A valine on a surface loop of bacteriophage lambda head decoration protein D lay under the starting nanobody, with an alanine and a proline close by and charged residues to either side. Every structure and binding outcome described here was computed, and none was measured.

Target sequence: MSEAKKVSRRKGDDYAHPVKAAVSIGGGRLVVIDGTGFAQEGHEAAGLTVAGLAHSSVDNSKGADGAKTVSTMRGKELYRFENDVADPVTRAHLNASCYIVDSETVSSSSNTSARSEAGIVRDLDDTGVWVEFN

Starting nanobody: QVQLQESGGGLVQAGGSLRLSCAASGNTSSIASVGWYRQAPGKEREFVAGIKKEKTIYADSVKGRFTISRDNAKNTVYLQMNSLKPEDTAVYYCAAYDYTDLNMYWGQGTQVTVSS

Predicted starting complex, target first:
Amino acid sequence: MSEAKKVSRRKGDDYAHPVKAAVSIGGGRLVVIDGTGFAQEGHEAAGLTVAGLAHSSVDNSKGADGAKTVSTMRGKELYRFENDVADPVTRAHLNASCYIVDSETVSSSSNTSARSEAGIVRDLDDTGVWVEFN
Amino acid sequence: QVQLQESGGGLVQAGGSLRLSCAASGNTSSIASVGWYRQAPGKEREFVAGIKKEKTIYADSVKGRFTISRDNAKNTVYLQMNSLKPEDTAVYYCAAYDYTDLNMYWGQGTQVTVSS
Repeated sequence: MSEAKKVSRRKGDDYAHPVKAAVSIGGGRLVVIDGTGFAQEGHEAAGLTVAGLAHSSVDNSKGADGAKTVSTMRGKELYRFENDVADPVTRAHLNASCYIVDSETVSSSSNTSARSEAGIVRDLDDTGVWVEFN
Repeated sequence: QVQLQESGGGLVQAGGSLRLSCAASGNTSSIASVGWYRQAPGKEREFVAGIKKEKTIYADSVKGRFTISRDNAKNTVYLQMNSLKPEDTAVYYCAAYDYTDLNMYWGQGTQVTVSS
């Protein structure tokens, strides 16, 4: 019979990430992790993963990789983004992936795989696109 | 429903200019954004320029040469196309995104032909 294991757990909604050199991250902005493992604002590029939304602004514009950290929210909630003008998310895109355009904007198009996935479109209204992070 | 009608297309020599108009009618009060798109023979439709509130966005291939603007009194969006190149030859469409039904509505297109 196996010995009992002490269970360790914590809330899964908030995470801290080392910030990429020479960047700043505005509060409430989409935060992504690149291939080097450092955080920056969401932008059009392949190979990014979503960290969540920044709790507050972080200025690492004069720092090296990891000189600052950003706390992100990435809960069970839906997060609202601006809709891309060029390739807007429409009702035809409900329950499909949407793609990162910038730190506040999502698109229905990967722009020929030049964009990383932001998450799944769960709802739309006149205020924006409601996204569930993966 | 919103209805869109493009005008201002035609034949122009390289280096010339044209101004396209996109007149909106019908239920225009819920239009969130208007964009210009183009499709050359044998190619996919591509985004050219868009306007949402006071923000403008341009495809890289037209930045510095094309300007989008809006006249709210006339419910009309314009595309000023300067320094035209043969590569700009296409059917130009305007489209509007309506936030009430969350869908896009398209005009029928206007031909722009740029001769060398």

Binder Ser33, Lys52 and Ile57 surrounded that valine, target Val85, while framework Tyr37 and Phe47 met target Ala86. The binder's CDR3 extended over target Pro88 to Arg91 and the stretch from Leu124 to Asp126. All edits were made in the binder, each mutant being built from and compared with the reference, the best design up to that point.

Methionine in place of Leu102 was predicted to strengthen binding, and this mutant became the reference. Both CDR3 residues made a backbone-to-backbone hydrogen bond with target Arg91 and rested against Arg91, Leu124 and Asp125. The unchanged contacts did not explain the gain, though flexible methionine may have fitted the surface more closely.

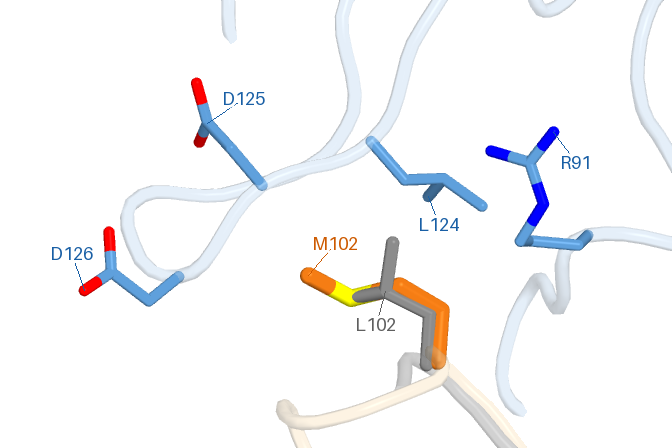
Methionine (orange) in place of Leu102 (gray), with target Arg91, Leu124, Asp125 and Asp126 in blue. Here and below, any dashes link polar atoms that lie close in one sampled model; the discussion ignores those that don't recur across predictions.

Threonine in place of Val34 left the modelled interface about as good as before and was not kept. Neither of these similarly shaped residues made a lasting contact with the target from this CDR1 position.

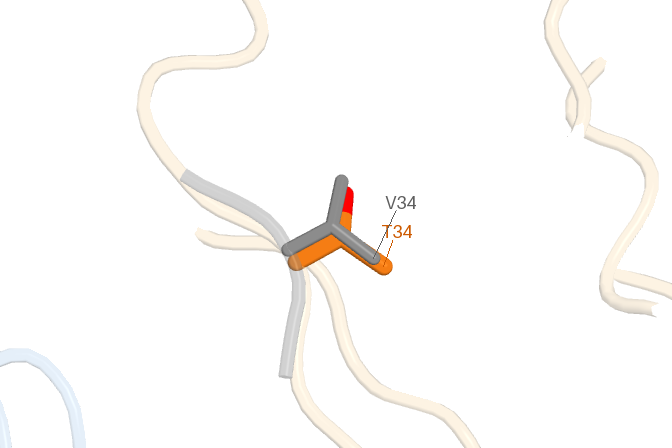
Threonine in place of Val34, with no target residue near enough to draw.

A mutant with serine in place of both Gly50 and Lys55, threonine in place of Tyr97 and lysine in place of Asn103 was expected to reduce affinity sharply. It could not be placed reliably on the target. In the reference, CDR3 Tyr97 hydrogen-bonded to target Asn83 and the Val89 backbone and lay against Pro88 and Thr90, whereas the other three residues only grazed the target. Losing the tyrosine was a plausible cause, but the edits could not be separated.

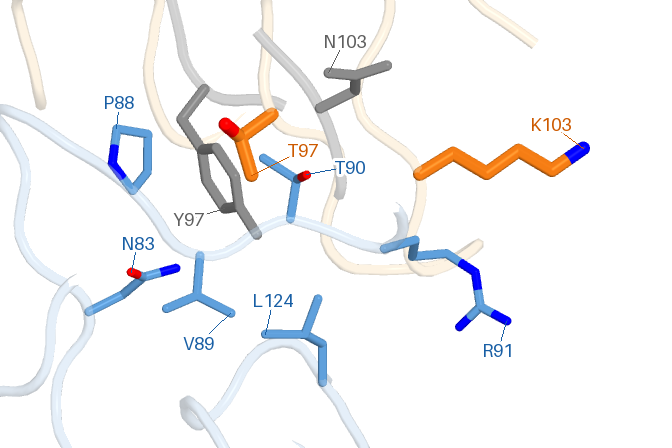
Threonine in place of Tyr97 and lysine in place of Asn103, near target Asn83, Pro88 and Thr90.

With phenylalanine in place of Tyr99, predicted binding was essentially unchanged, and the reference stood. Either ring leaned on target Asp126 from CDR3, suggesting that the tyrosine hydroxyl added little.

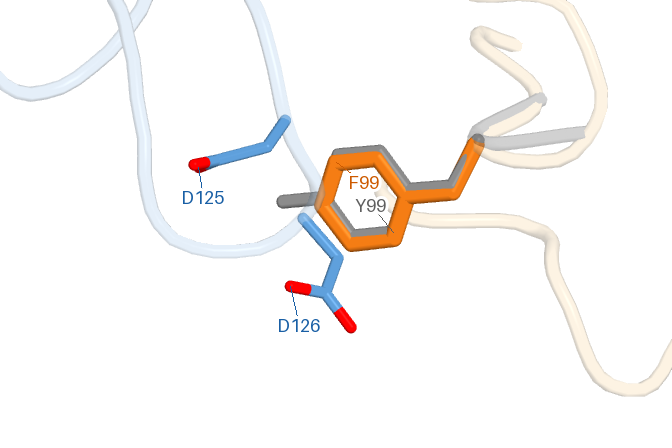
Phenylalanine in place of Tyr99, beside target Asp125 and Asp126.

Isoleucine in place of Tyr97 made the modelled interface deteriorate severely. It still reached target Pro88 but lost the Thr90 contact and the hydrogen bonds to Asn83 and Val89, which a hydrocarbon side chain cannot form. A new contact between binder Phe47 and target Val85 did not compensate. Nonpolar packing alone seemed insufficient here.

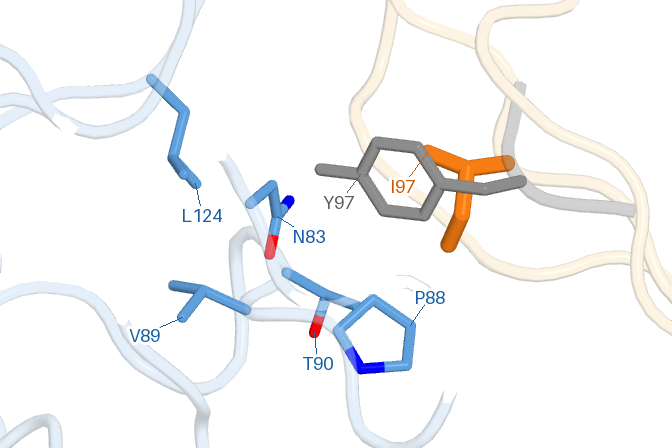
Isoleucine in place of Tyr97, among target Asn83, Pro88, Val89 and Thr90.

Tryptophan in place of Lys52 was predicted to weaken binding greatly. The CDR2 lysine had both touched target Val85 and formed a salt bridge with Glu82, and tryptophan kept only the valine contact. The lost charge pair was the likely cost, although the bulky ring may also have fitted poorly.

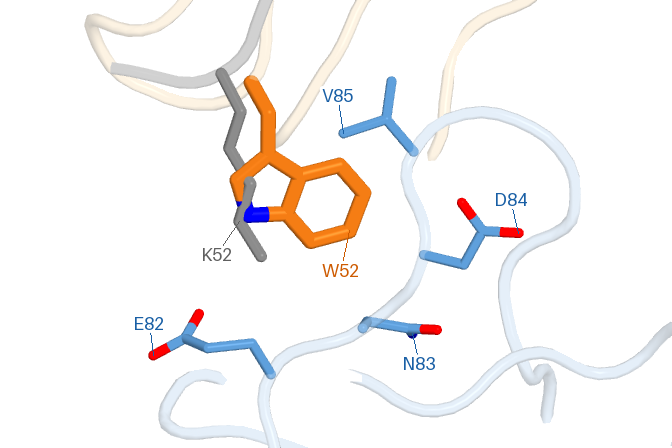
Tryptophan in place of Lys52, with target Glu82 through Val85.

Glycine in place of Ile57 was expected to reduce affinity. Without a side chain, this CDR2 position no longer held contact with target Val85, probably leaving some of that nonpolar surface uncovered.

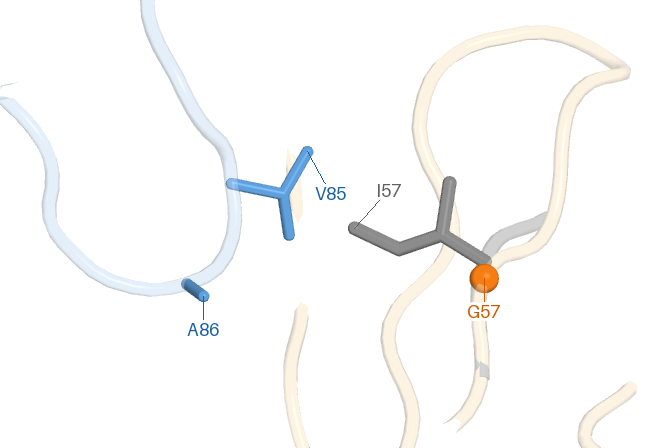
Glycine in place of Ile57, next to target Val85 and Ala86.

Isoleucine in place of Ser33 made no appreciable difference to predicted affinity and was set aside. The CDR1 serine had only brushed target Val85 in the reference, while isoleucine settled against Val85 and Pro88, and binder Phe47 also reached Val85. However, binder Tyr37 lost its hydrogen bond to the Val85 backbone, so gains and losses may have cancelled.

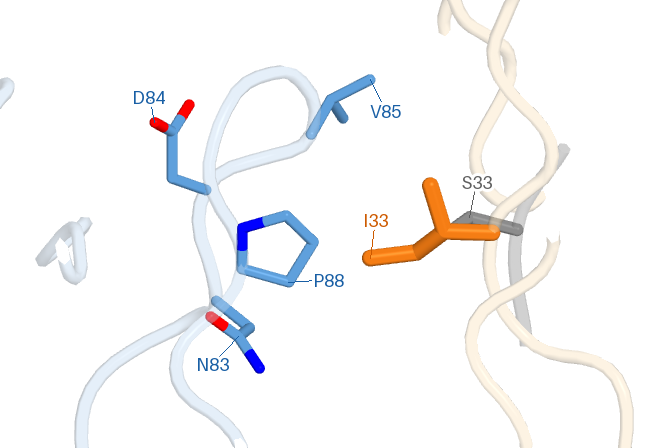
Isoleucine in place of Ser33, near target Asn83, Asp84, Val85 and Pro88.

With glycine in place of Tyr99, the modelled interface fared about the same, so the reference was retained. Contact with target Asp126 nearly vanished, which implied that the ring itself contributed little.

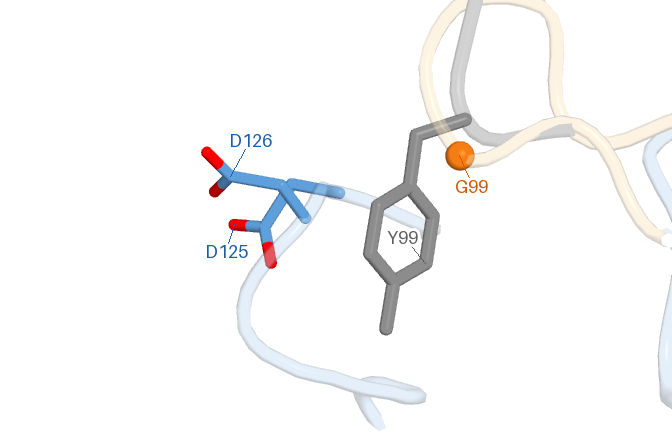
Glycine in place of Tyr99, opposite target Asp125 and Asp126.

Leucine in place of Ile51 was predicted to leave binding much as it was and was not adopted. Both isomers made only glancing contact with target Val85 from CDR2, so the shifted branch presumably had little to act on.

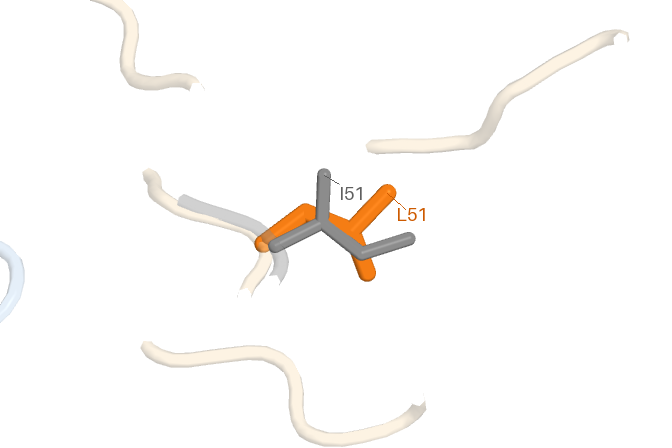
Leucine in place of Ile51, with no target residue within drawing range.

Tyrosine in place of Ser33, threonine in place of Glu54, serine in place of Ile57 and leucine in place of Met102 were together predicted to weaken binding drastically. No dependable arrangement of the complex emerged. The mutant reversed the earlier gain at position 102 and removed the isoleucine that had covered target Val85. Crowding by binder Tyr33 was also possible, but no single edit could be blamed.

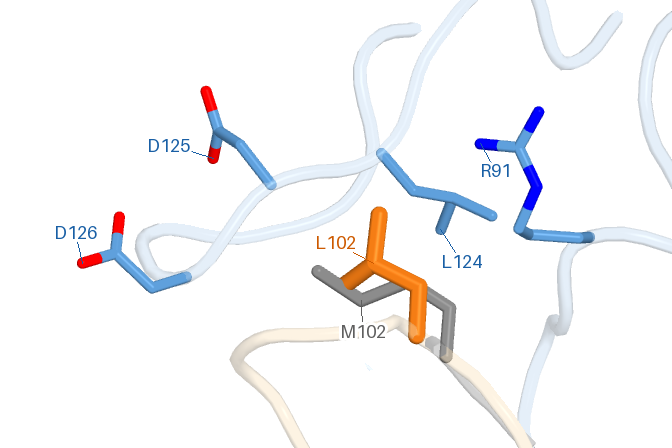
Leucine in place of Met102, with target Arg91 and Leu124 through Asp126.

With tryptophan in place of Tyr97, the modelled interface deteriorated badly. The binder's position became too uncertain to assign contacts. An aromatic ring was apparently not enough: the larger indole lacks a hydroxyl and probably could not reproduce tyrosine's fit between target Asn83, Pro88 and Val89.

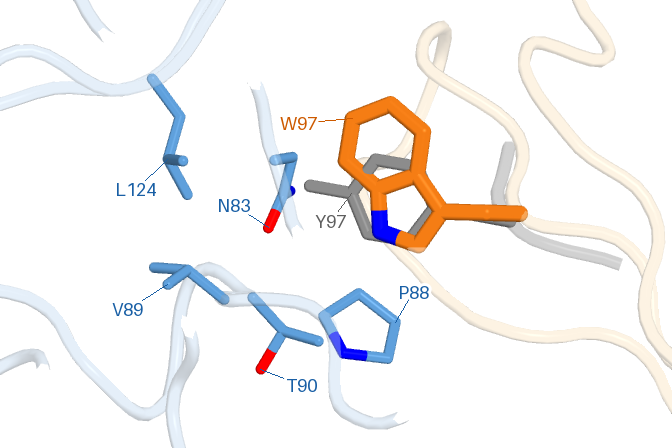
Tryptophan in place of Tyr97, near target Asn83, Pro88, Val89 and Thr90.

Tyrosine in place of Ile57 was expected to enhance affinity, and the edit joined Met102 in a new reference. Like isoleucine, the ring lay against target Val85, and binder Phe47 now did too. That Phe47 contact had appeared before without an overall gain, so fuller coverage of the valine by the broad tyrosine seemed the likelier explanation.

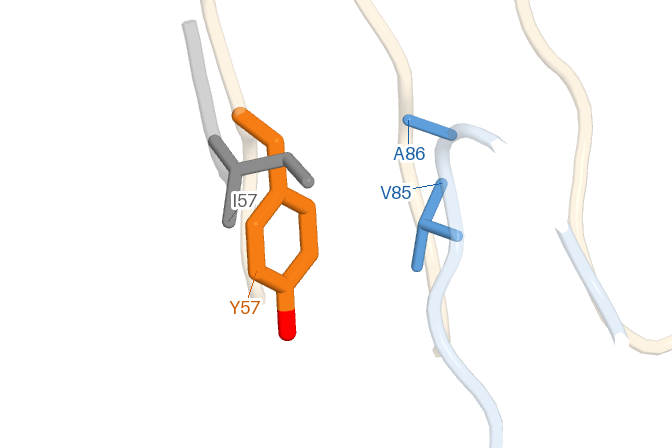
Tyrosine in place of Ile57, beside target Val85 and Ala86.

With leucine in place of Ala32, valine in place of Asp98, serine in place of Tyr99 and tyrosine in place of Met102, the modelled interface improved, and all four edits entered the reference. Binder Tyr102 kept methionine's contacts and added hydrogen bonds to the side chain and backbone of target Asp126. In CDR1, Leu32 reached that aspartate where alanine had not. Binder Ser99 largely withdrew from it, and position 98 stayed clear of the target. The new contacts plausibly drove the gain, though no edit was tested alone.

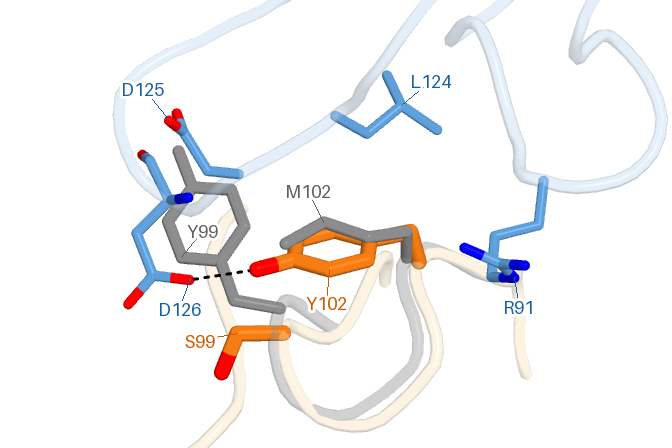
Tyrosine in place of Met102 and serine in place of Tyr99, with target Arg91 and Leu124 through Asp126.

Asparagine in place of both Leu32 and Ser33, arginine in place of Ser99 and threonine in place of Asn103 were expected to reduce affinity greatly. Binder position 32 lost target Asp126, position 103 lost its faint contact with Thr90, and Asn33 only skimmed target Val85. Binder Arg99 formed no salt bridge with target Asp126 despite their opposite charges, and binder Lys52 lost a hydrogen bond to the target's Asn83 backbone. Several losses may have added up.

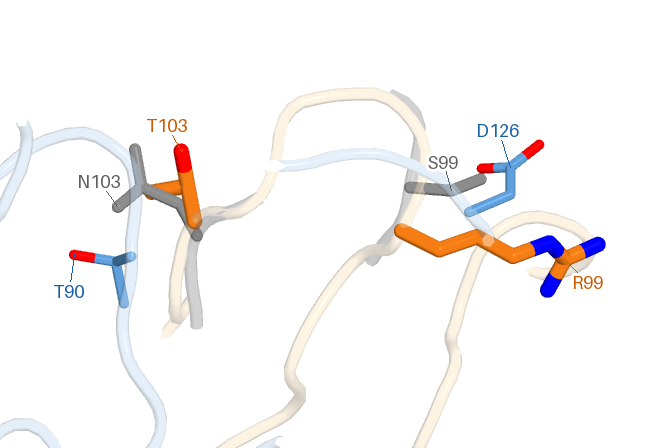
Arginine in place of Ser99 and threonine in place of Asn103, near target Thr90 and Asp126.

Another mutant carried lysine in place of Tyr57, threonine in place of Val98, tyrosine in place of Ser99 and glutamate in place of Asn103, and it was predicted to weaken binding markedly. Binder Lys57 gave up target Val85 for a salt bridge with Asp84, but sat near the target's similarly charged Arg115. Binder Tyr99 regained contact with target Asp126, while Tyr102 lost its hydrogen bond to that side chain. Binder Thr98 stayed out of contact, Glu103 hardly reached target Arg91, and Tyr97 added packing against target Val89. Lost contacts and repulsion may jointly have outweighed the additions.

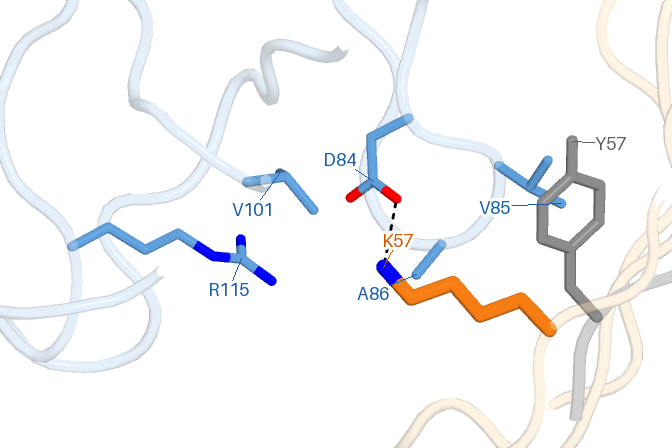
Lysine in place of Tyr57, among target Asp84, Val85, Ala86 and Arg115.

Threonine in place of Ser99 caused the modelled interface to deteriorate. Threonine actually made more contact with target Asp126 than serine had, so the contacts did not explain the result.

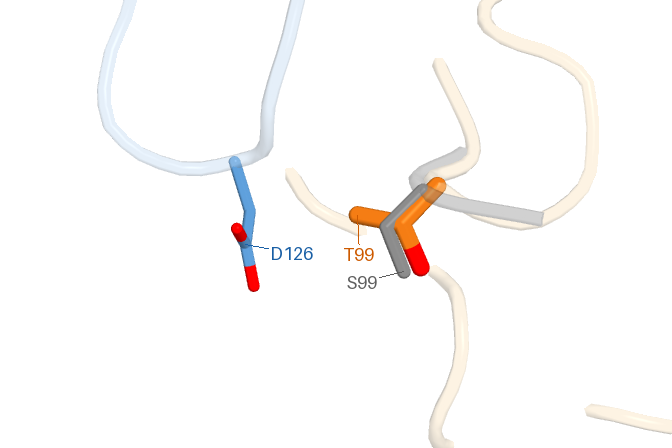
Threonine in place of Ser99, next to target Asp126.

Glutamine in place of Lys52, valine in place of Tyr57 and tryptophan in place of both Tyr97 and Met104 were expected to reduce affinity steeply. The complex could not be modelled with confidence. The edits removed the charge paired with target Glu82, shrank a side chain covering Val85 and enlarged both residues lying on Pro88. Binder Trp97 had been very damaging alone, leaving the others' share unknown.

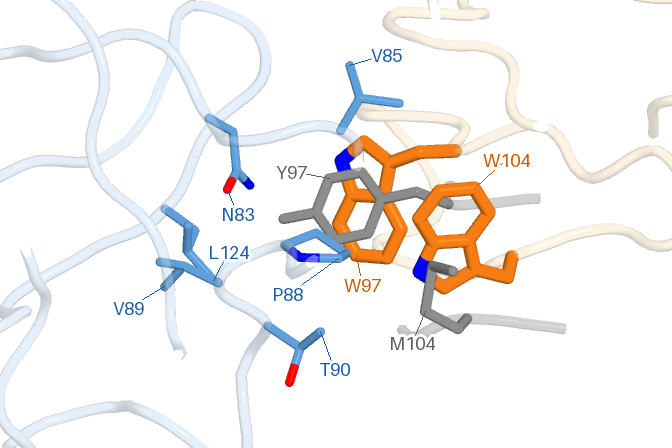
Tryptophan in place of both Tyr97 and Met104, near target Asn83, Val85, Pro88 and Val89.

The best design overall differed from the start by Leu32, Tyr57, Val98, Ser99 and Tyr102. It was predicted to bind far more strongly than the starting nanobody, through a confidently modelled interface.

Final nanobody: QVQLQESGGGLVQAGGSLRLSCAASGNTSSILSVGWYRQAPGKEREFVAGIKKEKTYYADSVKGRFTISRDNAKNTVYLQMNSLKPEDTAVYYCAAYVSTDYNMYWGQGTQVTVSS

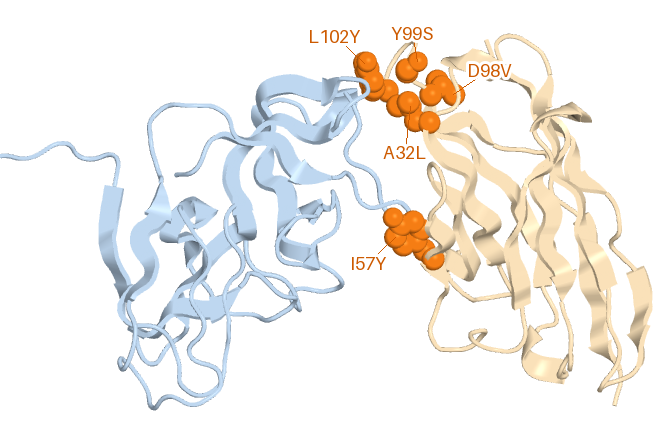
The final complex, with the target pale blue, the binder pale orange and side chains that differ from the start as orange spheres.

The predictions favored a binder that covered the target's nonpolar Val85, Ala86 and Pro88 while satisfying the polar groups around them. This called for tyrosine at binder position 97, bonded to target Asn83 and Val89, lysine at 52, paired with target Glu82, and a large, mostly nonpolar side chain at 57, with tyrosine the best tried. Binder Tyr37, Phe47 and Met104 completed that surface, though none was edited alone. At position 102, methionine was preferred to leucine, and the best combination set Tyr102 and Leu32 against target Asp126. Binder positions 33, 34 and 51 tolerated the single edits tried, and 99 needed no ring, although threonine was unfavorable there. The predictions argued against replacing Tyr97, trading Lys52 for a bulky neutral residue, or leaving target Val85 uncovered at binder position 57.